Student: The target is the addiction module toxin RelE from Candidatus Taylorbacteria.

Target sequence: MEYKIVPTKTFERTLKKLDRAVAKRALAKINKLRNNTGEIIRLHFTPKGLEGLYKYKIGEWRVLLWLDESKKEITLYRVGHRKEIYRNL

Starting nanobody, numbered sequentially: DVQLQESGGGLVQAGGSLRLSCAASGSISSLALVGWWRQAPGKEREFVARILGSRSPLLADSVKGRFTISIDSAENTLALQMNRLKPEDTAVYYCFALTEPFYWGQGTQVTVSS

The predicted pose of the binder on its target:
């Protein structure tokens, strides 16, 4: 029951803004979502069009993502610092 | 600034079909999310169908088995094929694209007569 991780171009752009060491740690943690989605938390409030986002905590950093349980897919939307990741949501 | 233009709406009898199209000024296949939402009179805009990461379609339960969403990369359009239409499907249908920032189309009216 392994999830497929699908990065978006938005996620790739935000990942490139991270310090290299942080980006490597974030990718390692994200890879664990393939086999364990128990630590992601559904966002309660999102704009119309962006329904269903989850957050995944990595230290002071957050990954926003969508989860499709029926297809076993995780779509990565953004990564960033907890103080900034929710801007424009 | 991305422009979205819906087409294909109209009046159709219950049980009929319509195909909606959304043309975009930028590449649809590179977007994190594209999709269709609809708004019936007196109701909030609601989700119909979306494609995440240009590959993962998701449809609302109320339209599963009747509607299909797809991207035509050659024409750079997002399509919604609507079959077995019901009066309850009557609404303005909006195209949505997540291009940072996100954009809504102007909407196209779909009216299903009984």
């Amino acid at each position: 029951m392994e999830y497929k991780i699908v990065p978006t171009k938005t996620f790739e752009r935000t990942l490139k803004k991270l310090d290299r060491a942080v980006a490597k740690r974030a990718l390692a943690k994200i890879n664990k979502l393939r086999n364990n989605t128990g630590e992601i938390i559904r966002l309660h409030f999102t704009p119309k069009g962006l329904e269903g986002l989850y957050k995944y905590k990595i230290g002071e950093w957050r990954v926003l993502l969508w989860l499709d349980e029926s297809k076993k897919e995780i779509t990565l939307y953004r990564v960033g610092h907890r103080k900034e990741i929710y801007r424009n949501l | 600034d991305v422009q979205l233009q819906e087409s294909g709406g109209g009046l159709v009898q219950a049980g009929g079909s319509l195909r909606l199209s959304c043309a975009a000024s930028g590449s649809i296949s590179s977007l994190a999310l594209v999709g269709w939402w609809r708004q019936a009179p007196g109701k909030e805009r609601e989700f119909v169908a979306r494609i995440l990461g240009s590959r993962s379609p998701l449809l609302a339960d109320s339209v599963k088995g009747r509607f299909t969403i797809s991207i035509d990369s050659a024409e750079n359009t997002l399509a919604l094929q609507m079959n077995r239409l019901k009066p309850e499907d009557t609404a303005v249908y909006y195209c949505f694209a997540l291009t940072e920032p996100f954009y809504w189309g102007q909407g196209t009216q779909v009216t299903v007569s009984s």

Tutor: All the structures and binding outcomes we discuss are computed, and none is measured.

Student: What happens with leucine 33 to isoleucine in the binder's CDR1 and leucine 98 to tyrosine in CDR3?

Tutor: Both leucines rest against target Trp66, and Leu98 also meets target Leu50 and Tyr77. The pair is predicted to impair binding severely, leaving no reliable pose. Tyrosine may be too bulky here, but either mutation could be responsible.

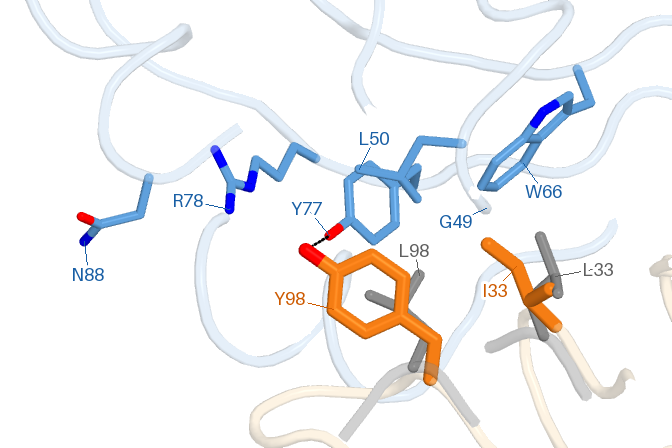
Leucine 33 to isoleucine and leucine 98 to tyrosine near target Leu50, Trp66 and Tyr77, with old side chains gray, new ones orange and target residues blue. Each close-up shows one of several predicted models, with close polar atoms joined by dashes; only those that persist from model to model count as bonds in the text.

Student: And arginine 50 to tyrosine in CDR2, with phenylalanine 96 to tyrosine in CDR3?

Tutor: Binder Arg50 hydrogen-bonds to the backbone of target Glu51, while Phe96 lies against target Gly49 and Leu50. The calculation strongly disfavors this mutant. With no dependable structure, the cause stays open.

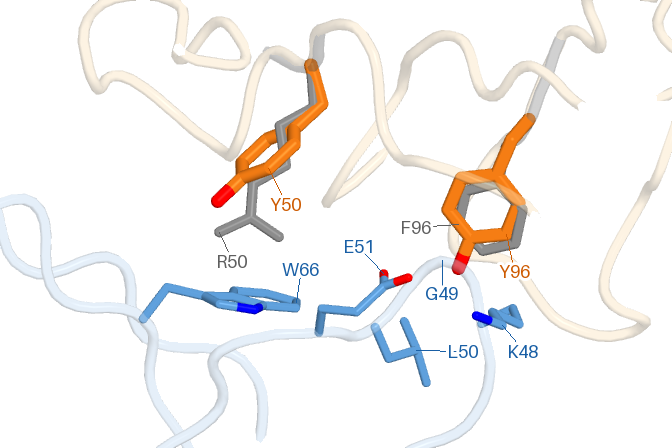
Arginine 50 and phenylalanine 96 to tyrosine, overlaid on the baseline pose near target Gly49, Leu50 and Glu51.

Student: What about leucine 33 to threonine, glycine 53 to isoleucine, leucine 58 to alanine and phenylalanine 102 to leucine?

Tutor: Leu33 touches target Trp66. In CDR2, Gly53 grazes target Thr8 and Thr75, and Leu58 has no stable partner. In CDR3, Phe102 covers target Pro47 and Leu50. The set is predicted to be highly deleterious. No convincing complex forms, perhaps because nonpolar contact shrinks in two places.

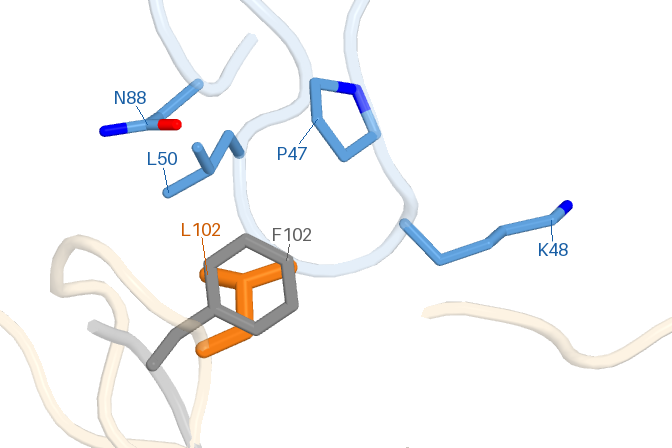
Phenylalanine 102 to leucine, overlaid on the baseline pose near target Pro47 and Leu50.

Student: Suppose we combine arginine 50 to isoleucine, leucine 52 to glycine, leucine 58 to alanine and phenylalanine 96 to tryptophan.

Tutor: Arg50, Leu58 and Phe96 sit as before, and CDR2's Leu52 leans on target Trp66 and Thr75. Binding is predicted to be greatly impaired, with no trustworthy pose. Glycine may leave a cavity, though the other mutations cloud that inference.

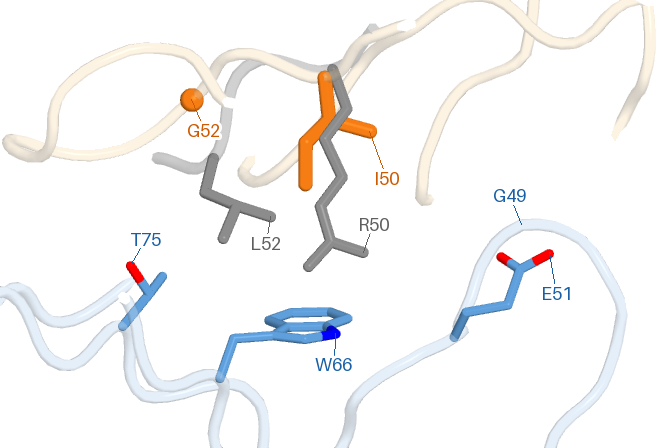
Arginine 50 to isoleucine and leucine 52 to glycine, overlaid on the baseline pose near target Glu51, Trp66 and Thr75.

Student: How about glycine 53 to methionine with phenylalanine 102 to isoleucine?

Tutor: Gly53 skims target Thr8 and Thr75, and Phe102 meets target Pro47 and Leu50. This pair is heavily disfavored by the calculation. The placement is too uncertain to show why.

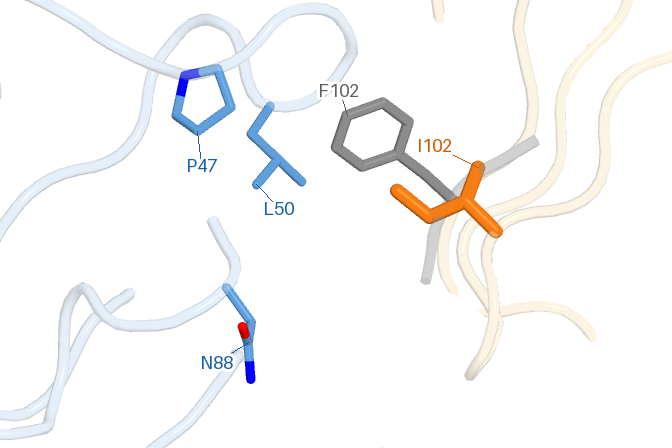
Phenylalanine 102 to isoleucine near target Pro47, Leu50 and Asn88.

Student: And glycine 53 to lysine, arginine 55 to tyrosine, glutamate 100 to isoleucine and phenylalanine 102 to isoleucine?

Tutor: Besides the contacts just described, CDR2's Arg55 touches target Val6, close to the like-charged Lys4. CDR3's Glu100 touches target Thr10 and forms a salt bridge with Arg78. The mutant is predicted to be very deleterious and has no credible pose. Losing that salt bridge may contribute.

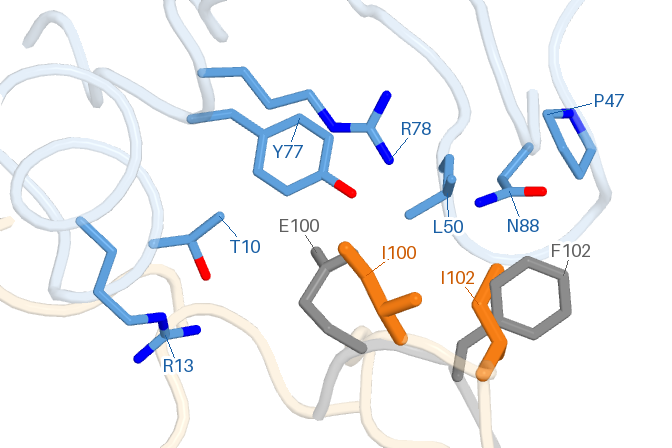
Glutamate 100 and phenylalanine 102 to isoleucine, overlaid on the baseline pose near target Thr10, Leu50 and Arg78.

Student: What of glycine 53 to asparagine with leucine 58 to lysine?

Tutor: Gly53 only brushes the target's threonines, and Leu58 holds nothing steadily. The pair is predicted to improve binding and becomes the baseline. Asn53 hydrogen-bonds to target Thr75, while Lys58 stays unengaged and a few packing contacts fade elsewhere. A small amide plausibly suits these polar neighbors, although neither mutation is tested alone.

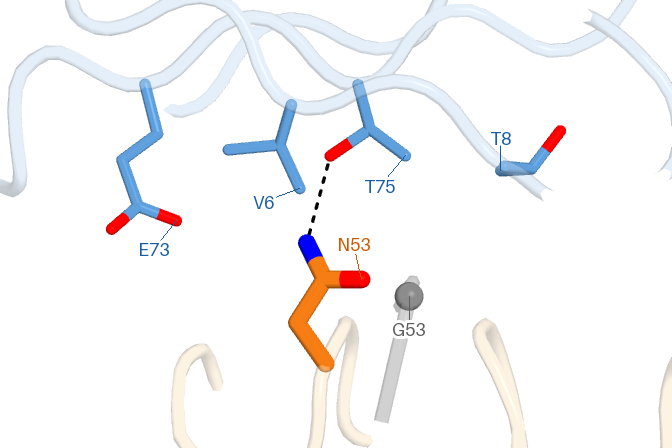
Glycine 53 to asparagine near target Thr8 and Thr75.

Student: What does threonine 99 to aspartate do in CDR3?

Tutor: Thr99 scarcely reaches target Thr10. The calculation favors the mutation, so it joins the baseline. Asp99 hydrogen-bonds to target Thr10, forms a salt bridge with Arg13 and makes a backbone hydrogen bond with Tyr77. Its negative charge likely complements that positive helix. Binder Asn53 also shifts its hydrogen bond to the backbone of target Pro7.

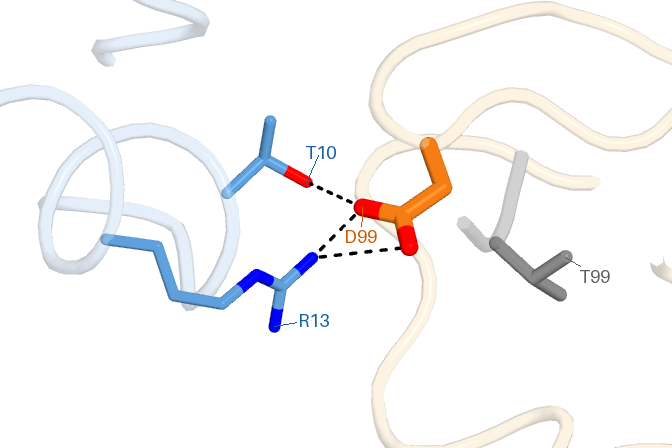
Threonine 99 to aspartate near target Thr10 and Arg13.

Student: And leucine 98 to threonine with aspartate 99 to leucine?

Tutor: Leu98 contacts target Leu50, Trp66 and Tyr77, and Asp99 has the bonds just described. This is predicted to impair binding drastically, and no pose is dependable. Probably polarity is mismatched, with a hydroxyl facing a greasy patch and a hydrocarbon facing a charge.

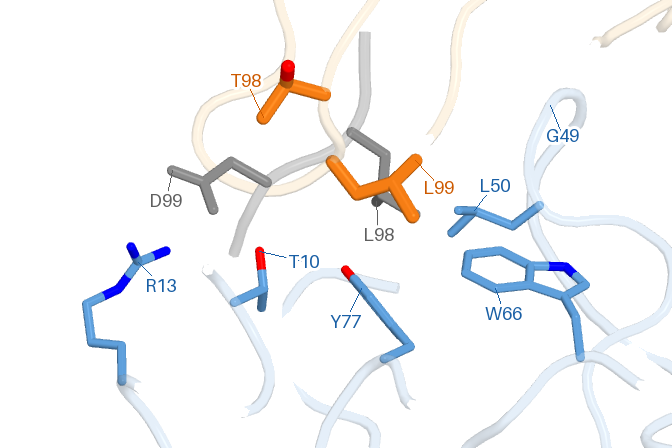
Leucine 98 to threonine and aspartate 99 to leucine near target Arg13, Trp66 and Tyr77.

Student: What about phenylalanine 102 to leucine alone?

Tutor: Phe102 now spans target Pro47, Leu50 and Leu89. The mutation is predicted to be strongly deleterious. Leucine only grazes target Leu50, and binder Trp37 and Arg50 release target Glu51. In this setting, the smaller side chain seems unable to fill the space.

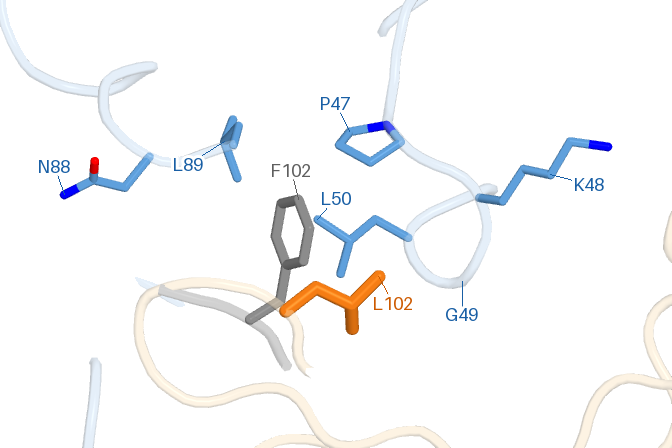
Phenylalanine 102 to leucine near target Pro47, Leu50 and Leu89.

Student: How does leucine 33 to methionine fare with proline 101 to arginine in CDR3?

Tutor: Leu33 sits on target Trp66, and Pro101 hardly touches target Asn88. The pair is predicted to be beneficial and is carried forward. Met33 keeps the tryptophan contact, Arg101 rests against the asparagine, and binder Ser30 engages target Lys9 and Arg13. That added contact may explain the gain. The Glu51 bonds vanish here too, so they appear dispensable.

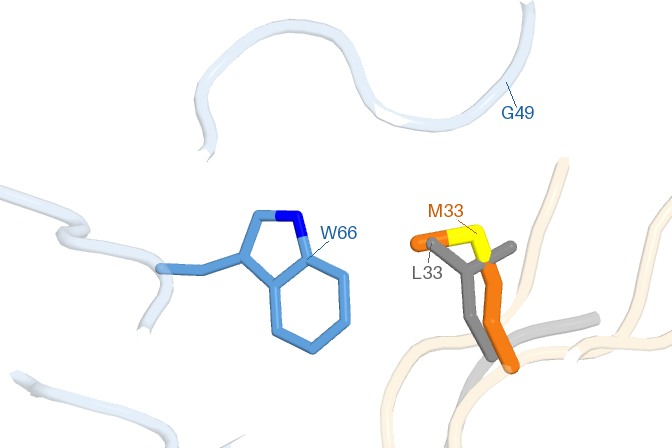
Leucine 33 to methionine near target Gly49 and Trp66.

Student: Consider serine 30 to aspartate, serine 56 to asparagine, leucine 98 to valine and phenylalanine 102 to leucine.

Tutor: CDR1's Ser30 meets target Lys9 and Arg13, and CDR2's Ser56 brushes target Glu73. Leu98 keeps its three partners, while Phe102 now contacts only target Leu50. The calculation favors the combination, making it the baseline. Asp30 stays against target Lys9, and Asn56 hydrogen-bonds to target Lys71 and Glu73. Val98 gives up target Trp66, while Leu102 covers target Pro47, Gly49 and Leu50. A smaller residue 98 may let leucine settle in, but no single mutation earns the credit.

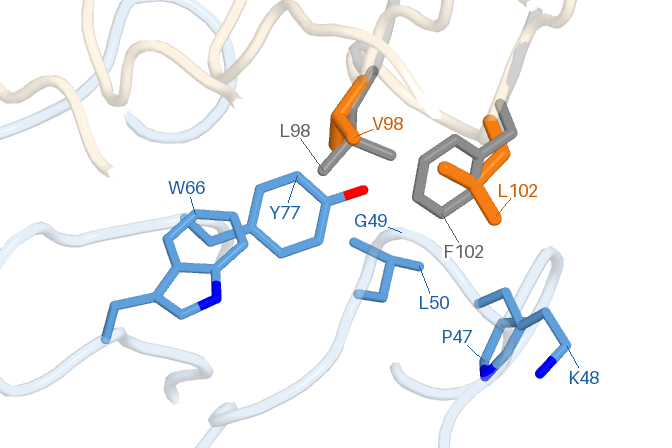
Leucine 98 to valine and phenylalanine 102 to leucine near target Pro47, Leu50 and Tyr77.

Student: What about leucine 52 to tyrosine with aspartate 99 to serine?

Tutor: Leu52 bridges target Trp66 and Thr75, and Asp99 holds target Thr10, Arg13 and Tyr77. Binding is predicted to be sharply impaired. Tyr52 retains only the tryptophan. Ser99 still bonds to target Arg13 and Tyr77, but loses Thr10 and the charge pairing. Either loss could matter.

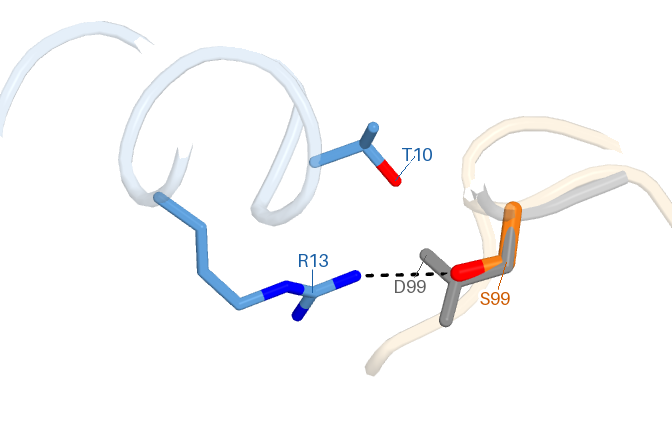
Aspartate 99 to serine near target Thr10 and Arg13.

Student: And leucine 102 back to phenylalanine?

Tutor: Leu102 lies across target Pro47, Gly49 and Leu50. The reversal is strongly disfavored by the calculation. The ring misses target Gly49, and binder Asp99 loses target Thr10 and Arg13, suggesting a displaced CDR3. The preferred size at 102 apparently depends on the rest of the binder.

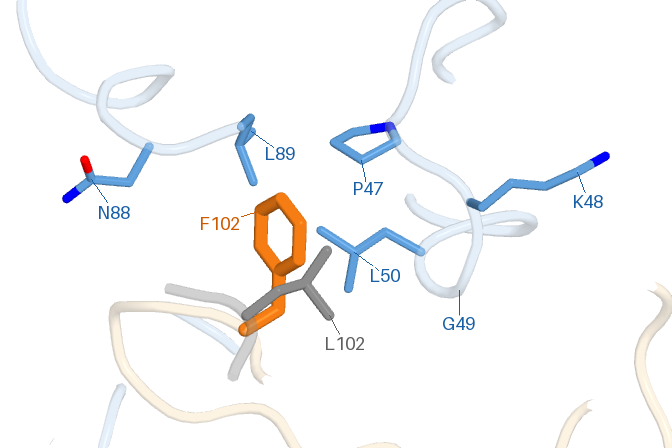
Leucine 102 to phenylalanine near target Pro47, Gly49 and Leu50.

Student: What does leucine 52 to glycine do alone?

Tutor: Leu52 nestles against target Trp66 and Thr75. Removing its side chain is predicted to be highly deleterious. Glycine holds neither, binder Asn53 leaves target Thr75, and binder Arg55 loses a salt bridge with target Glu73. The leucine probably steadies CDR2 as well as filling space.

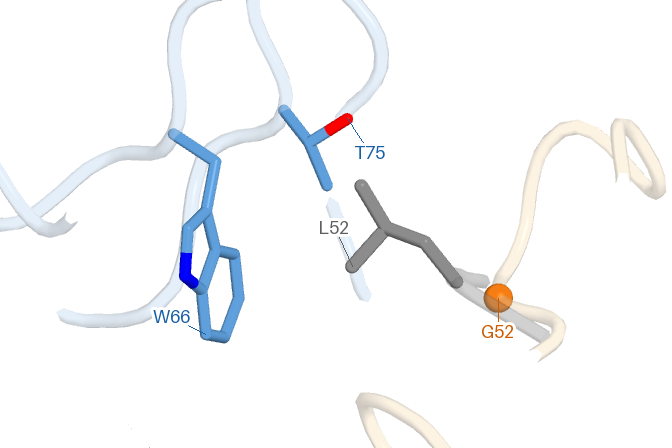
Leucine 52 to glycine near target Trp66 and Thr75.

Student: How about methionine 33 to leucine, asparagine 56 to serine, valine 98 to leucine and leucine 102 to glutamine?

Tutor: On the target, Met33 touches Trp66, Asn56 bonds to Lys71 and Glu73, Val98 meets Leu50 and Tyr77, and Leu102 covers Pro47, Gly49 and Leu50. The mutant is predicted to impair binding. Both new leucines reach target Trp66, but Ser56 loses target Lys71 and Gln102 keeps only target Leu50. A polar amide may suit that nonpolar loop surface poorly.

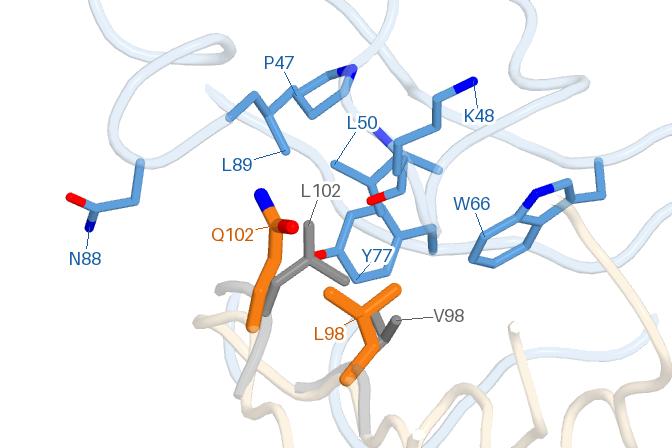
Valine 98 to leucine and leucine 102 to glutamine near target Pro47, Leu50 and Trp66.

Student: And phenylalanine 96 to glycine with leucine 102 to tyrosine?

Tutor: Phe96 rests on target Gly49, and Leu102 covers the same loop. The calculation disfavors this pair by a wide margin. Gly96 makes no lasting contact, Tyr102 retains only target Pro47, and binder Trp37 loses packing with target Lys48 and Glu51. The binder's fit around this loop likely loosens.

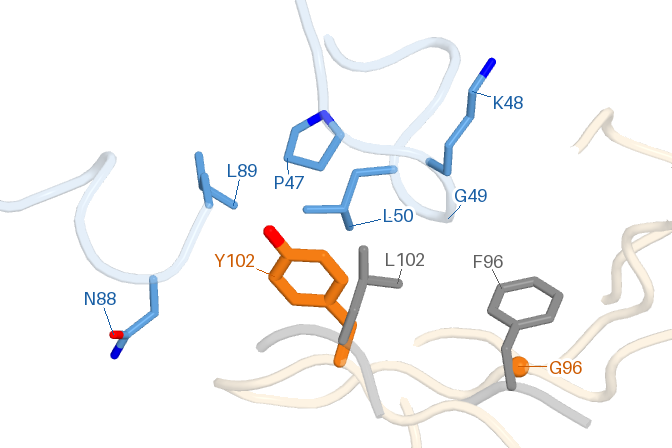
Phenylalanine 96 to glycine and leucine 102 to tyrosine near target Pro47, Gly49 and Leu50.

Student: Which design comes out best?

Tutor: The one carrying Asp30, Met33, Asn53, Asn56, Lys58, Val98, Asp99, Arg101 and Leu102. It is predicted to bind far better than the start, with a confidently modelled interface.

Final sequence: DVQLQESGGGLVQAGGSLRLSCAASGSISDLAMVGWWRQAPGKEREFVARILNSRNPKLADSVKGRFTISIDSAENTLALQMNRLKPEDTAVYYCFAVDERLYWGQGTQVTVSS

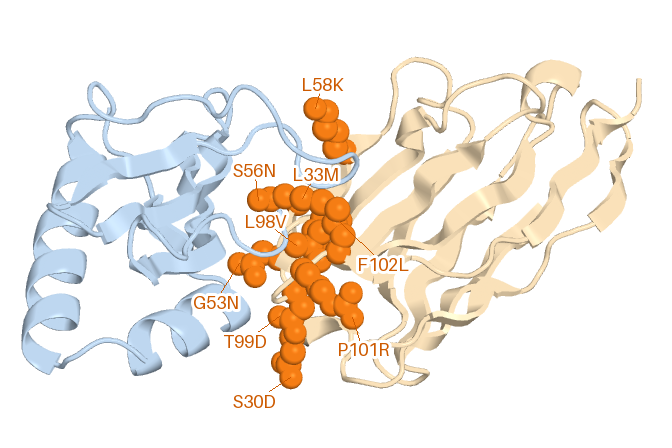
The final complex, with the target pale blue, the binder pale orange and side chains that differ from the start as orange spheres.

Student: So what does this target want from a binder?

Tutor: The predictions favor a closely fitted nonpolar center. Binder Met33, Leu52 and Val98 cover target Trp66, Leu50 and Tyr77, while binder Trp37, Phe96 and Leu102 enclose the loop around target Gly49.

Around that center, they favor matched polar groups: aspartate at 99 for target Thr10 and Arg13, framework Glu44 for target Lys48, and asparagines at 53 and 56 for the target's strands and Lys71. Of these, only Asp99 has its benefit isolated.

They argue against stripping the side chain from 52 and, less directly, against uncharged residues at 99 or polar ones at 98 and 102. Avoid choosing residue 102 in isolation, since phenylalanine is favored in one background and leucine in another.